# Changing a minibinder against a DUF3293 protein

The target was a DUF3293 domain-containing protein from Betaproteobacteria.

Target sequence: MLYCRFILNWVDAHANLPAPARWIAKADVAQQSNQRVTRRPSPQLEGFLFSESQIPRATIQAYLETHYQVHGSTPVLLKIGEGNATLAAIHRLNGVESSAFVTACNPFSEPLDDAANADRQKALALELMQRGLTFIEGVGQHPSNDWTGEASFLVLGVSVEEAKELGERFGQNAIVWAGSDAVPQLMLLR

Starting binder sequence: MTIEEKLAEGLSYAKGGEDEKITEAVKALTNEEINAVKKELLKDKDQDAKIALYKVLSRVKFERPQ

Folding the sequences together gives this model.
């Protein structure tokens, strides 16, 4: 995800921003304070805790602020942590209970040129096709509007584990996943 | 038209970069035909054409009311 090129400049100026709401790391399962086993407060949605991530905090904040747009005759705007009735309807109409917003562009937030990113998106599309997955073109764009955005796909019917594996395969810091509640969540992969 | 003939038409338009014609051809298909064309499409060797057609097959089905 590269949405943060402008945000990296903005982030350097605003490095004190508060940490976002928590993501629960999949434990291999980390024990917390006093070495107790910590129960997961939400079902099987797991990623790195923001406090444990290798990803710069301000980069995480940029991901949380990004508009995840799904193209179509009725465009869908996904925002992290906000339930989306249109996404819920898409899940029902397609007979799926989950989806992910995924890109292969700009691995580890390192900018690549347009041709390299196009090749990576082609590789992602071929992988999704080989898995028999339905995917819809989209774009992740930060509201600063200085960018054309980062080409992405809404991938229907992926488990959280498969979505995380896809993001890892394509060198991504994070993916966006929504389960049966149709609330997009940021899943940190590092 | 058979599923194979519908596939061949869609691929011809995709190879020609005729995106509007791909969309028109796919809109004429039922959801069942779209699913069948997607299965046969996976066998094709032209990566760019099959990606282009697969995207339209997915989008048209995605946009249909149930």
């Amino acid at each position: 995800m590269l949405y943060c090129r402008f945000i990296l400049n903005w982030v350097d100026a605003h490095a004190n921003l508060p940490a976002p709401a928590r993501w629960i790391a999949k434990a291999d399962v980390a024990q917390q304070s006093n070495q107790r086993v910590t129960r997961r407060p939400s079902p099987q949605l797991e990623g790195f805790l923001f406090s444990e991530s290798q990803i710069p905090r301000a980069t995480i904040q940029a991901y949380l602020e990004t508009h995840y747009q799904v193209h179509g005759s009725t465009p869908v705007l996904l925002k992290i942590g906000e339930g989306n009735a249109t996404l819920a309807a898409i899940h029902r109409l397609n007979g799926v209970e989950s989806s992910a917003f995924v890109t292969a562009c700009n691995p580890f937030s390192e900018p690549l040129d347009d041709a390299a990113n196009a090749d990576r998106q082609k590789a992602l599309a071929l992988e999704l096709m080989q898995r028999g997955l339905t995917f819809i073109e989209g774009v992740g764009q930060h509201p600063s509007n200085d960018w054309t955005g980062e080409a992405s796909f809404l991938v229907l019917g992926v488990s959280v584990e498969e979505a995380k594996e896809l993001g890892e395969r394509f060198g991504q810091n994070a993916i966006v996943w929504a389960g049966s509640d149709a609330v997009p969540q940021l899943m940190l992969l590092r | 038209m058979t599923i194979e003939e519908k596939l061949a038409e869609g691929l011809s338009y995709a190879k020609g970069g005729e995106d509007e014609k791909i969309t028109e051809a796919v809109k004429a298909l039922t959801n069942e035909e779209i699913n069948a064309v997607k299965k046969e499409l996976l066998k094709d060797k032209d990566q760019d054409a099959k990606i282009a057609l697969y995207k339209v097959l997915s989008r048209v089905k995605f946009e249909r009311p149930q």

All structures and binding changes here were predicted by computer, not measured in the lab.

## The binder's fourth helix and its neighbours

We began with Gln47→Thr + Glu63→Asp in the binder, and the modelled interaction got weaker than in the starting design, our reference. Gln47 had rested against target Lys122 and Leu126, while Glu63 had touched target Gly72 and hydrogen-bonded to the Ser73 backbone. Both replacements were shorter, but the variant could not be placed reliably, so we could not see what was lost.

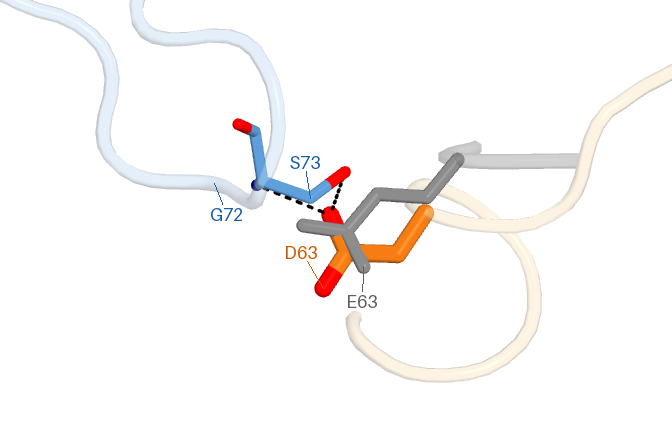
Glu63→Asp beside target Gly72 and Ser73, with the old side chain gray, the new one orange and target residues blue. Only one of the repeated predictions is pictured each time, with dashes for its possible hydrogen bonds; a bond that most other predictions lack is treated as absent in the text.

Asp48→Glu + Tyr54→Leu was predicted to diminish binding sharply. Asp48 had formed a salt bridge with target Lys122. Tyr54 had lain against target Met129 and Phe135 and hydrogen-bonded to the Leu133 backbone. Glutamate kept the charge, whereas leucine had neither ring nor hydroxyl. That made leucine the likelier culprit, though no dependable pose emerged to confirm it.

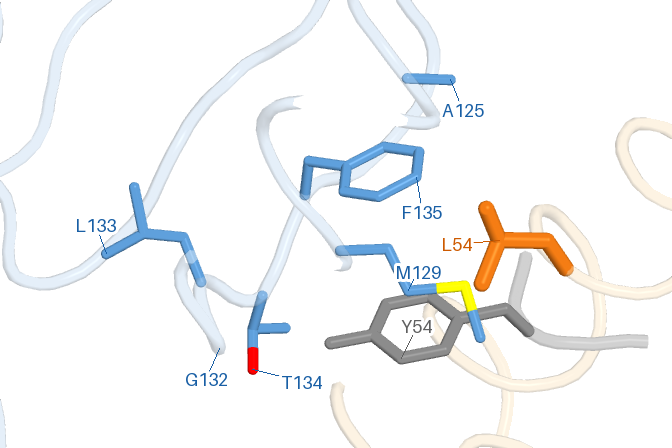
Tyr54→Leu near target Met129, Leu133 and Phe135.

Lys38→His + Ile51→Trp was also expected to be a much weaker binder. Lys38, on the third helix, had hydrogen-bonded to target Thr134, and Ile51 had nestled against target Lys122, Ala125 and Leu126. Histidine may have fallen short, or tryptophan may have crowded the target helix. The binder's position was too uncertain to tell.

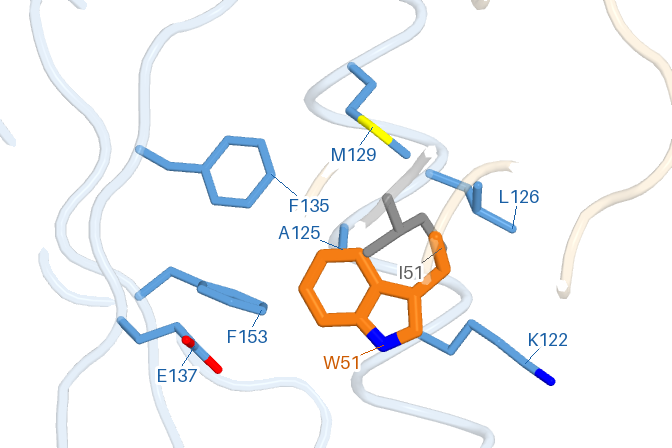
Ile51→Trp near target Lys122, Ala125 and Leu126.

Lys50→Gln left predicted binding about the same, and the reference stayed. Glutamine leaned on target Met129 just as lysine had, suggesting that this contact did not need a positive charge.

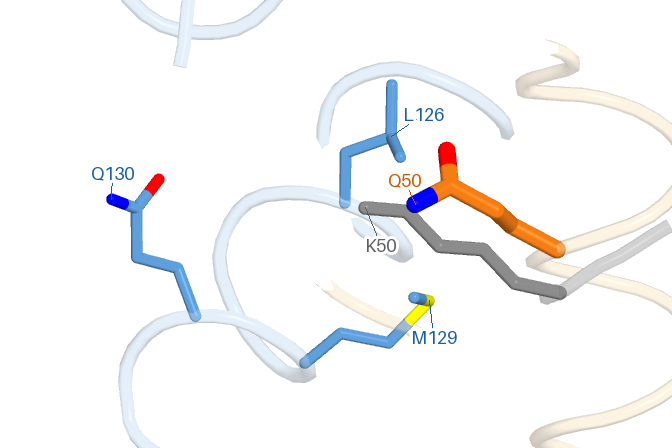
Lys50→Gln beside target Leu126, Met129 and Gln130.

With Tyr54→Leu + Gln66→Asp, the modelled interaction got far weaker. The variant gave up the tyrosine's ring and hydroxyl again, and put a charge on the binder's tail, where Gln66 had touched the hydrophobic target Leu93. No trustworthy pose resulted, but both leucine variants had now fared badly, casting suspicion on position 54.

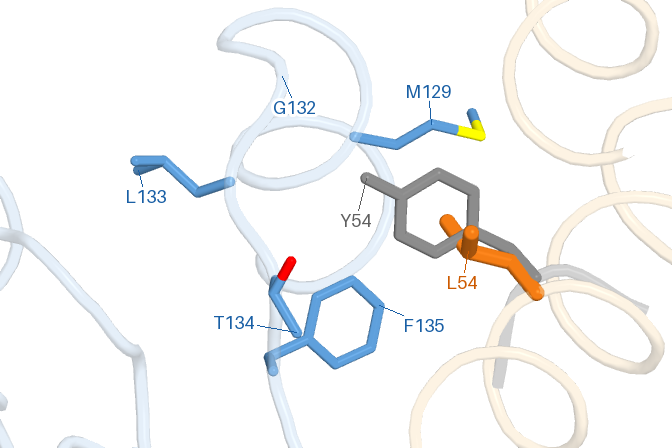
Tyr54→Leu with target Met129, Leu133, Thr134 and Phe135.

Gln47→Met + Arg59→Glu was expected to hurt badly. Methionine removed the polar tip from a residue lying against target Lys122 and Leu126. Glutamate reversed the charge of one that had only grazed target Ile136. These old contacts did not explain so large a loss, and the new ones could not be established.

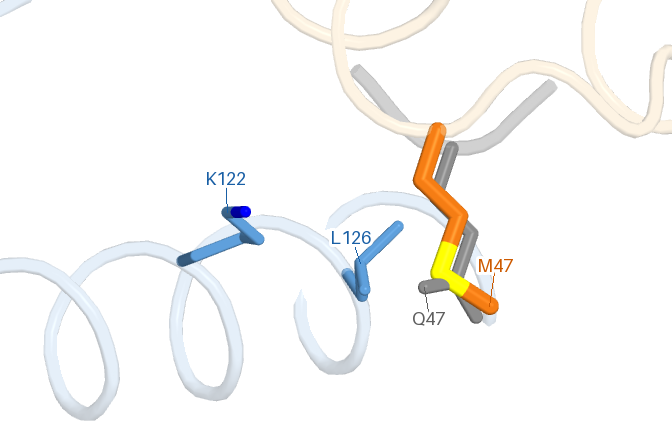
Gln47→Met beside target Lys122 and Leu126.

Tyr54→Ile + Gln66→His was predicted to diminish binding greatly. Like leucine, isoleucine could not supply the tyrosine's hydrogen bond to target Leu133, and its branched shape may have fitted poorly against Met129 and Phe135. However, the pose was unresolved, and the histidine replacing the glutamine beside target Leu93 could have contributed.

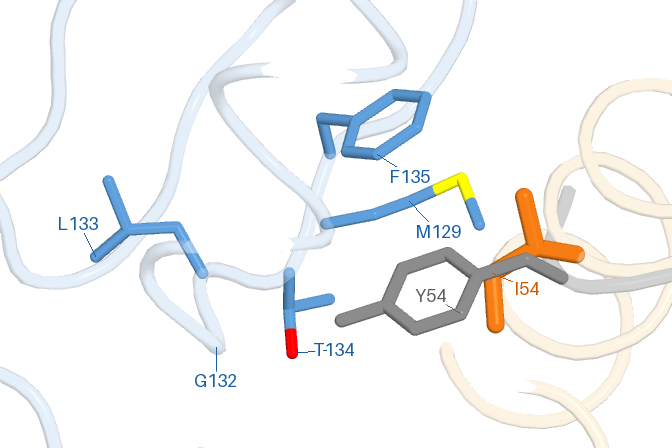
Tyr54→Ile near target Met129, Leu133 and Phe135.

## In and around the middle of the interface

Val56→Ala was predicted to boost binding, and this variant became the reference. Neither residue made a consistent contact with the target, so the interface offered no explanation. Alanine suits helices better than valine does, and it may have steadied the fourth helix.

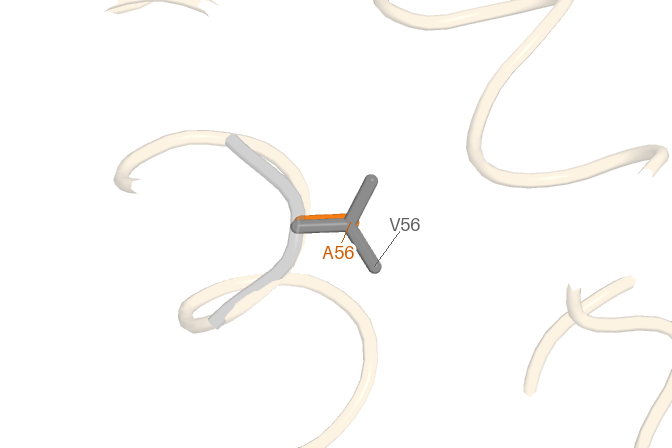
Val56→Ala, with no target residue near enough to be drawn.

Tyr54→Met made the modelled interaction weaker. Methionine still lay against target Met129 and Phe135, but the hydrogen bond to the Leu133 backbone was gone, and binder Lys55 lost touch with Phe135. With this position changed alone, we could infer that hydrophobic contact did only part of the tyrosine's job.

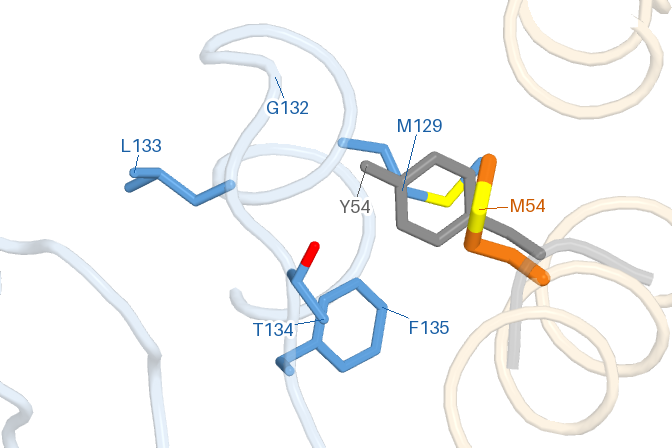
Tyr54→Met near target Met129, Leu133 and Phe135.

Ser58→Trp was expected to be a far weaker binder. The small serine had just brushed target Thr134, Phe135 and Ile136, where a loop runs into a strand. There was probably no room for tryptophan's bulky rings, although the variant gave no reliable pose in which to check.

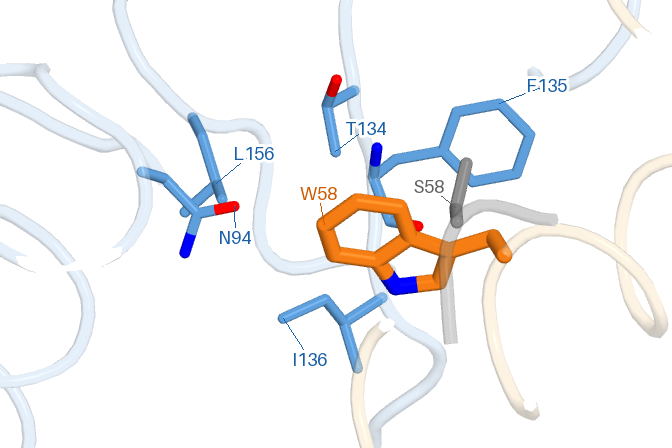
Ser58→Trp near target Thr134, Phe135 and Ile136.

## The flanks of the interface

For Lys50→Tyr + Glu63→Ser, the modelled interaction got much weaker. A rigid ring replaced the flexible chain beside target Met129, and a short serine replaced the glutamate that had reached the target's Ser73 backbone. Either could have been costly, and the binder's placement remained unclear.

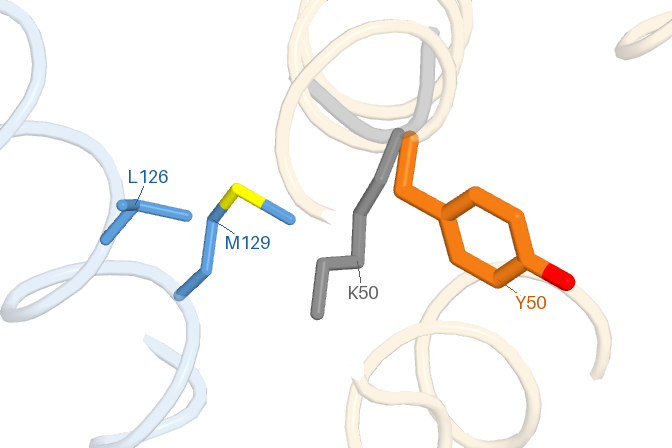
Lys50→Tyr near target Leu126 and Met129, with the variant laid onto the earlier design's pose.

Lys38→Ser was expected to hurt. Lysine had reached from the third helix to hydrogen-bond with target Thr134, whereas serine made no lasting target contact. Binder Gln47 also slipped away from target Lys122. Being polar was apparently not enough here without the length to cross the gap.

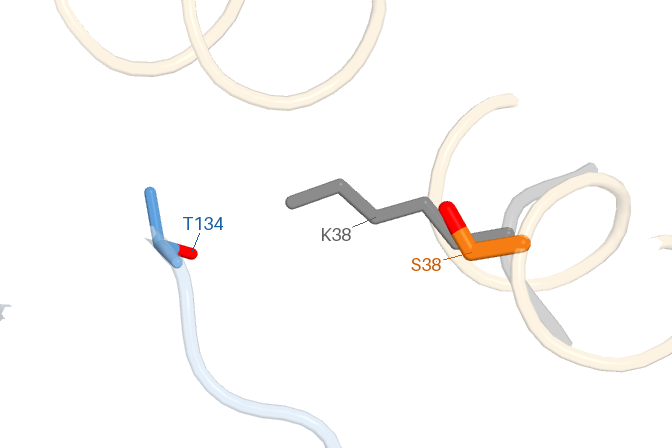
Lys38→Ser with target Thr134.

Lys50→Gln + Glu63→Asp was expected to be a stronger binder, and it became the reference, keeping Ala56. Gln50 preserved the contact with target Met129, and Asp63 hydrogen-bonded to target Ser73, whose backbone the glutamate had bound.

It was tempting to credit the aspartate, since Lys50→Gln alone had been neutral. But that comparison came before Ala56, and Glu63→Asp had also appeared in a weaker variant alongside Gln47→Thr. The gain could be assigned only to the pair.

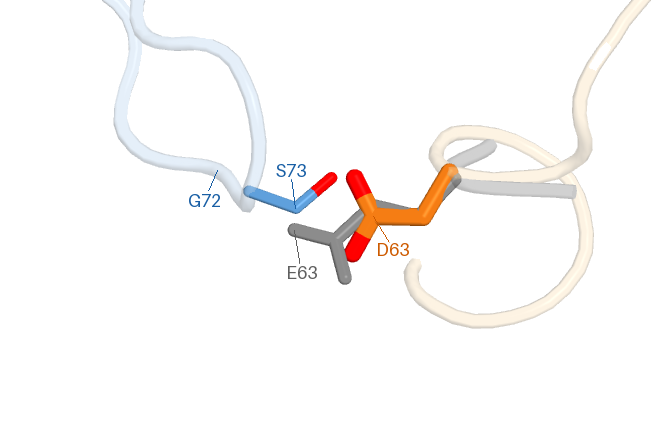
Glu63→Asp beside target Gly72 and Ser73.

## From the target's helix to its strands and loops

Ser58→Asn was predicted to boost binding greatly, and we carried it into the reference. Where serine had hardly met the target, asparagine settled against Thr134 and hydrogen-bonded to the Phe135 backbone. Farther along, binder Asp63 shifted, gaining close contact with target Ser73 while giving up a hydrogen bond to it, though one to that residue's backbone was present in the new reference.

An exposed strand edge offers backbone groups that a side-chain amide can pair with. Asparagine seemed long enough to reach them, yet compact enough to fit where tryptophan probably had not.

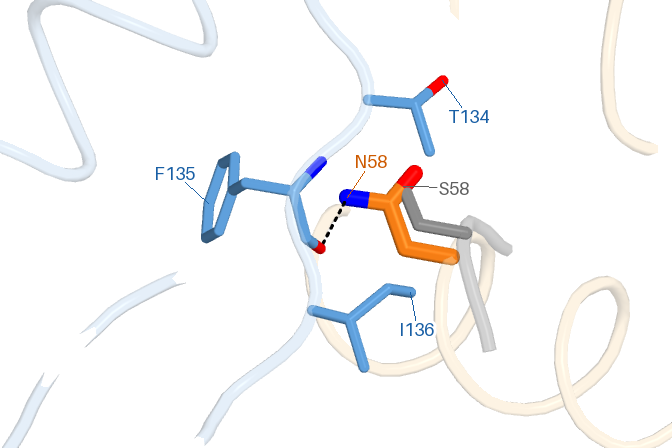
Ser58→Asn beside target Thr134, Phe135 and Ile136.

Ile51→Phe + Tyr54→Trp made the modelled interaction far weaker. In the reference, Ile51 touched target Lys122, Leu126 and Met129. Phenylalanine kept Lys122 and picked up Ala125, but left Leu126 and Met129. Trp54 stayed against target Met129 and Phe135 while losing both the contact and the hydrogen bond with Leu133, and binder Lys55 parted from Phe135. Together, the larger side chains appeared to spoil a close fit.

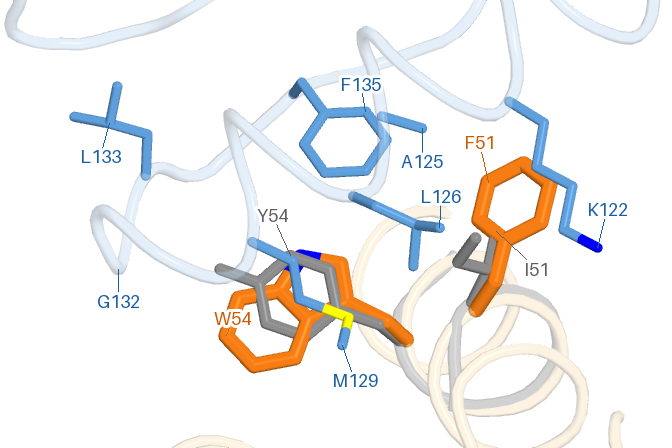
Ile51→Phe + Tyr54→Trp near target Lys122, Ala125, Leu126, Met129, Leu133 and Phe135.

Ile51→Phe + Tyr54→Phe was expected to hurt. Phe51 again left target Leu126 and Met129, this time touching Lys122, Ala125, Phe135 and Phe153. Phe54, lacking the hydroxyl, lost the hydrogen bond and touched only Met129. Binder Gln50 came off Met129, while Asp63 gained a hydrogen bond to target Ser73.

The new aromatic contacts evidently did not make up for the losses. Since this variant differed from the previous one only at position 54, phenylalanine looked less harmful there than tryptophan, at least beside Phe51.

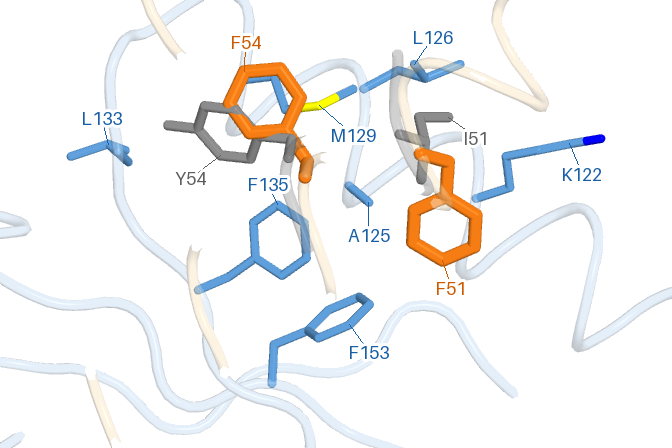
Ile51→Phe + Tyr54→Phe near target Lys122, Ala125, Met129, Phe135 and Phe153.

Tyr54→Ser was predicted to diminish binding. Serine still touched target Met129, but lost Leu133 and Phe135, along with the backbone hydrogen bond. Its neighbours moved too: binder Gln50 and Ile51 lost Met129, Ile51 gained Ala125, and Lys55 lost Phe135. A hydroxyl alone did not suffice, presumably because the tyrosine ring both filled the space and held that group within reach of the backbone.

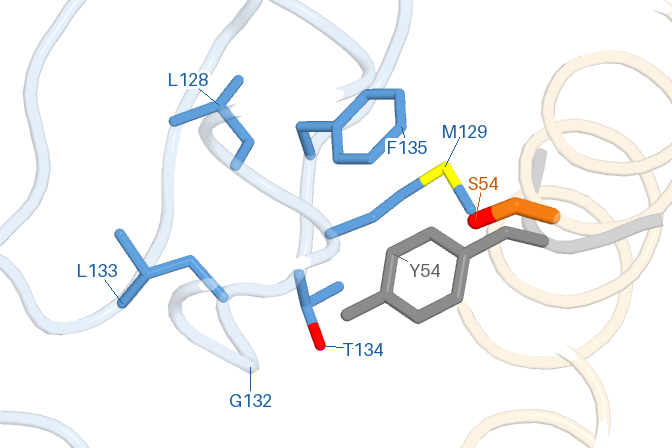
Tyr54→Ser near target Met129, Leu133 and Phe135.

With Asp63→Ser, the modelled interaction got weaker. Aspartate had sat against target Ser73 and hydrogen-bonded to its backbone, whereas serine only skimmed it. Binder Phe62 traded target Val70 for Leu156, and Tyr54 packed less closely with Leu133. A carboxylate, a good acceptor for a backbone amide, seemed to hold this end of the helix better than a short hydroxyl.

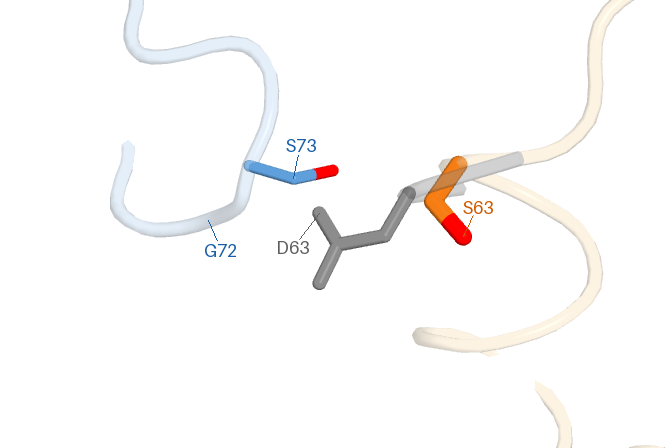
Asp63→Ser beside target Gly72 and Ser73.

## What this target wants from a binder

The best design carried Lys50→Gln + Val56→Ala + Ser58→Asn + Glu63→Asp. It was expected to be a much stronger binder than the starting design, and its interface was modelled with confidence.

Final binder sequence: MTIEEKLAEGLSYAKGGEDEKITEAVKALTNEEINAVKKELLKDKDQDAQIALYKALNRVKFDRPQ

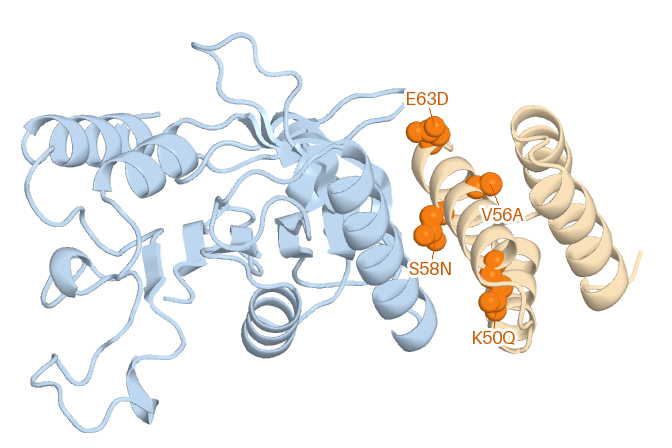
The whole final complex, with the target pale blue, the binder pale orange and the side chains that differ from the start as orange spheres.

The predictions favored a helix that combined snug packing with hydrogen bonds to the target's backbone. At the centre, they favored tyrosine at binder position 54, covering target Met129 and Phe135 while bonding to Leu133, and asparagine at 58, bonding to Phe135. At the flanks, aspartate did better than serine at 63, facing target Ser73, and the long lysine did better than serine at 38, facing target Thr134. Away from the contacts, alanine was preferred to valine at 56.

Other contacts were present but less well tested. Binder Leu42, Gln47, Gln50 and Ile51 lined the target helix around Leu126 and Met129. Binder Asp48 and Lys55 formed salt bridges with target Lys122 and Glu137, and Arg59 bonded to the target's His71 backbone. Binder Phe62 covered target Val70, Ile90 and Ile136, and Gln66 met target Leu93.

The predictions argued against replacing Tyr54, putting tryptophan at 58, or trimming 38 or 63 to serine. Aromatic residues at 51 also accompanied weaker predicted binding, though always alongside another change. Overall, they favored polar groups with the reach to meet a partner over added bulk.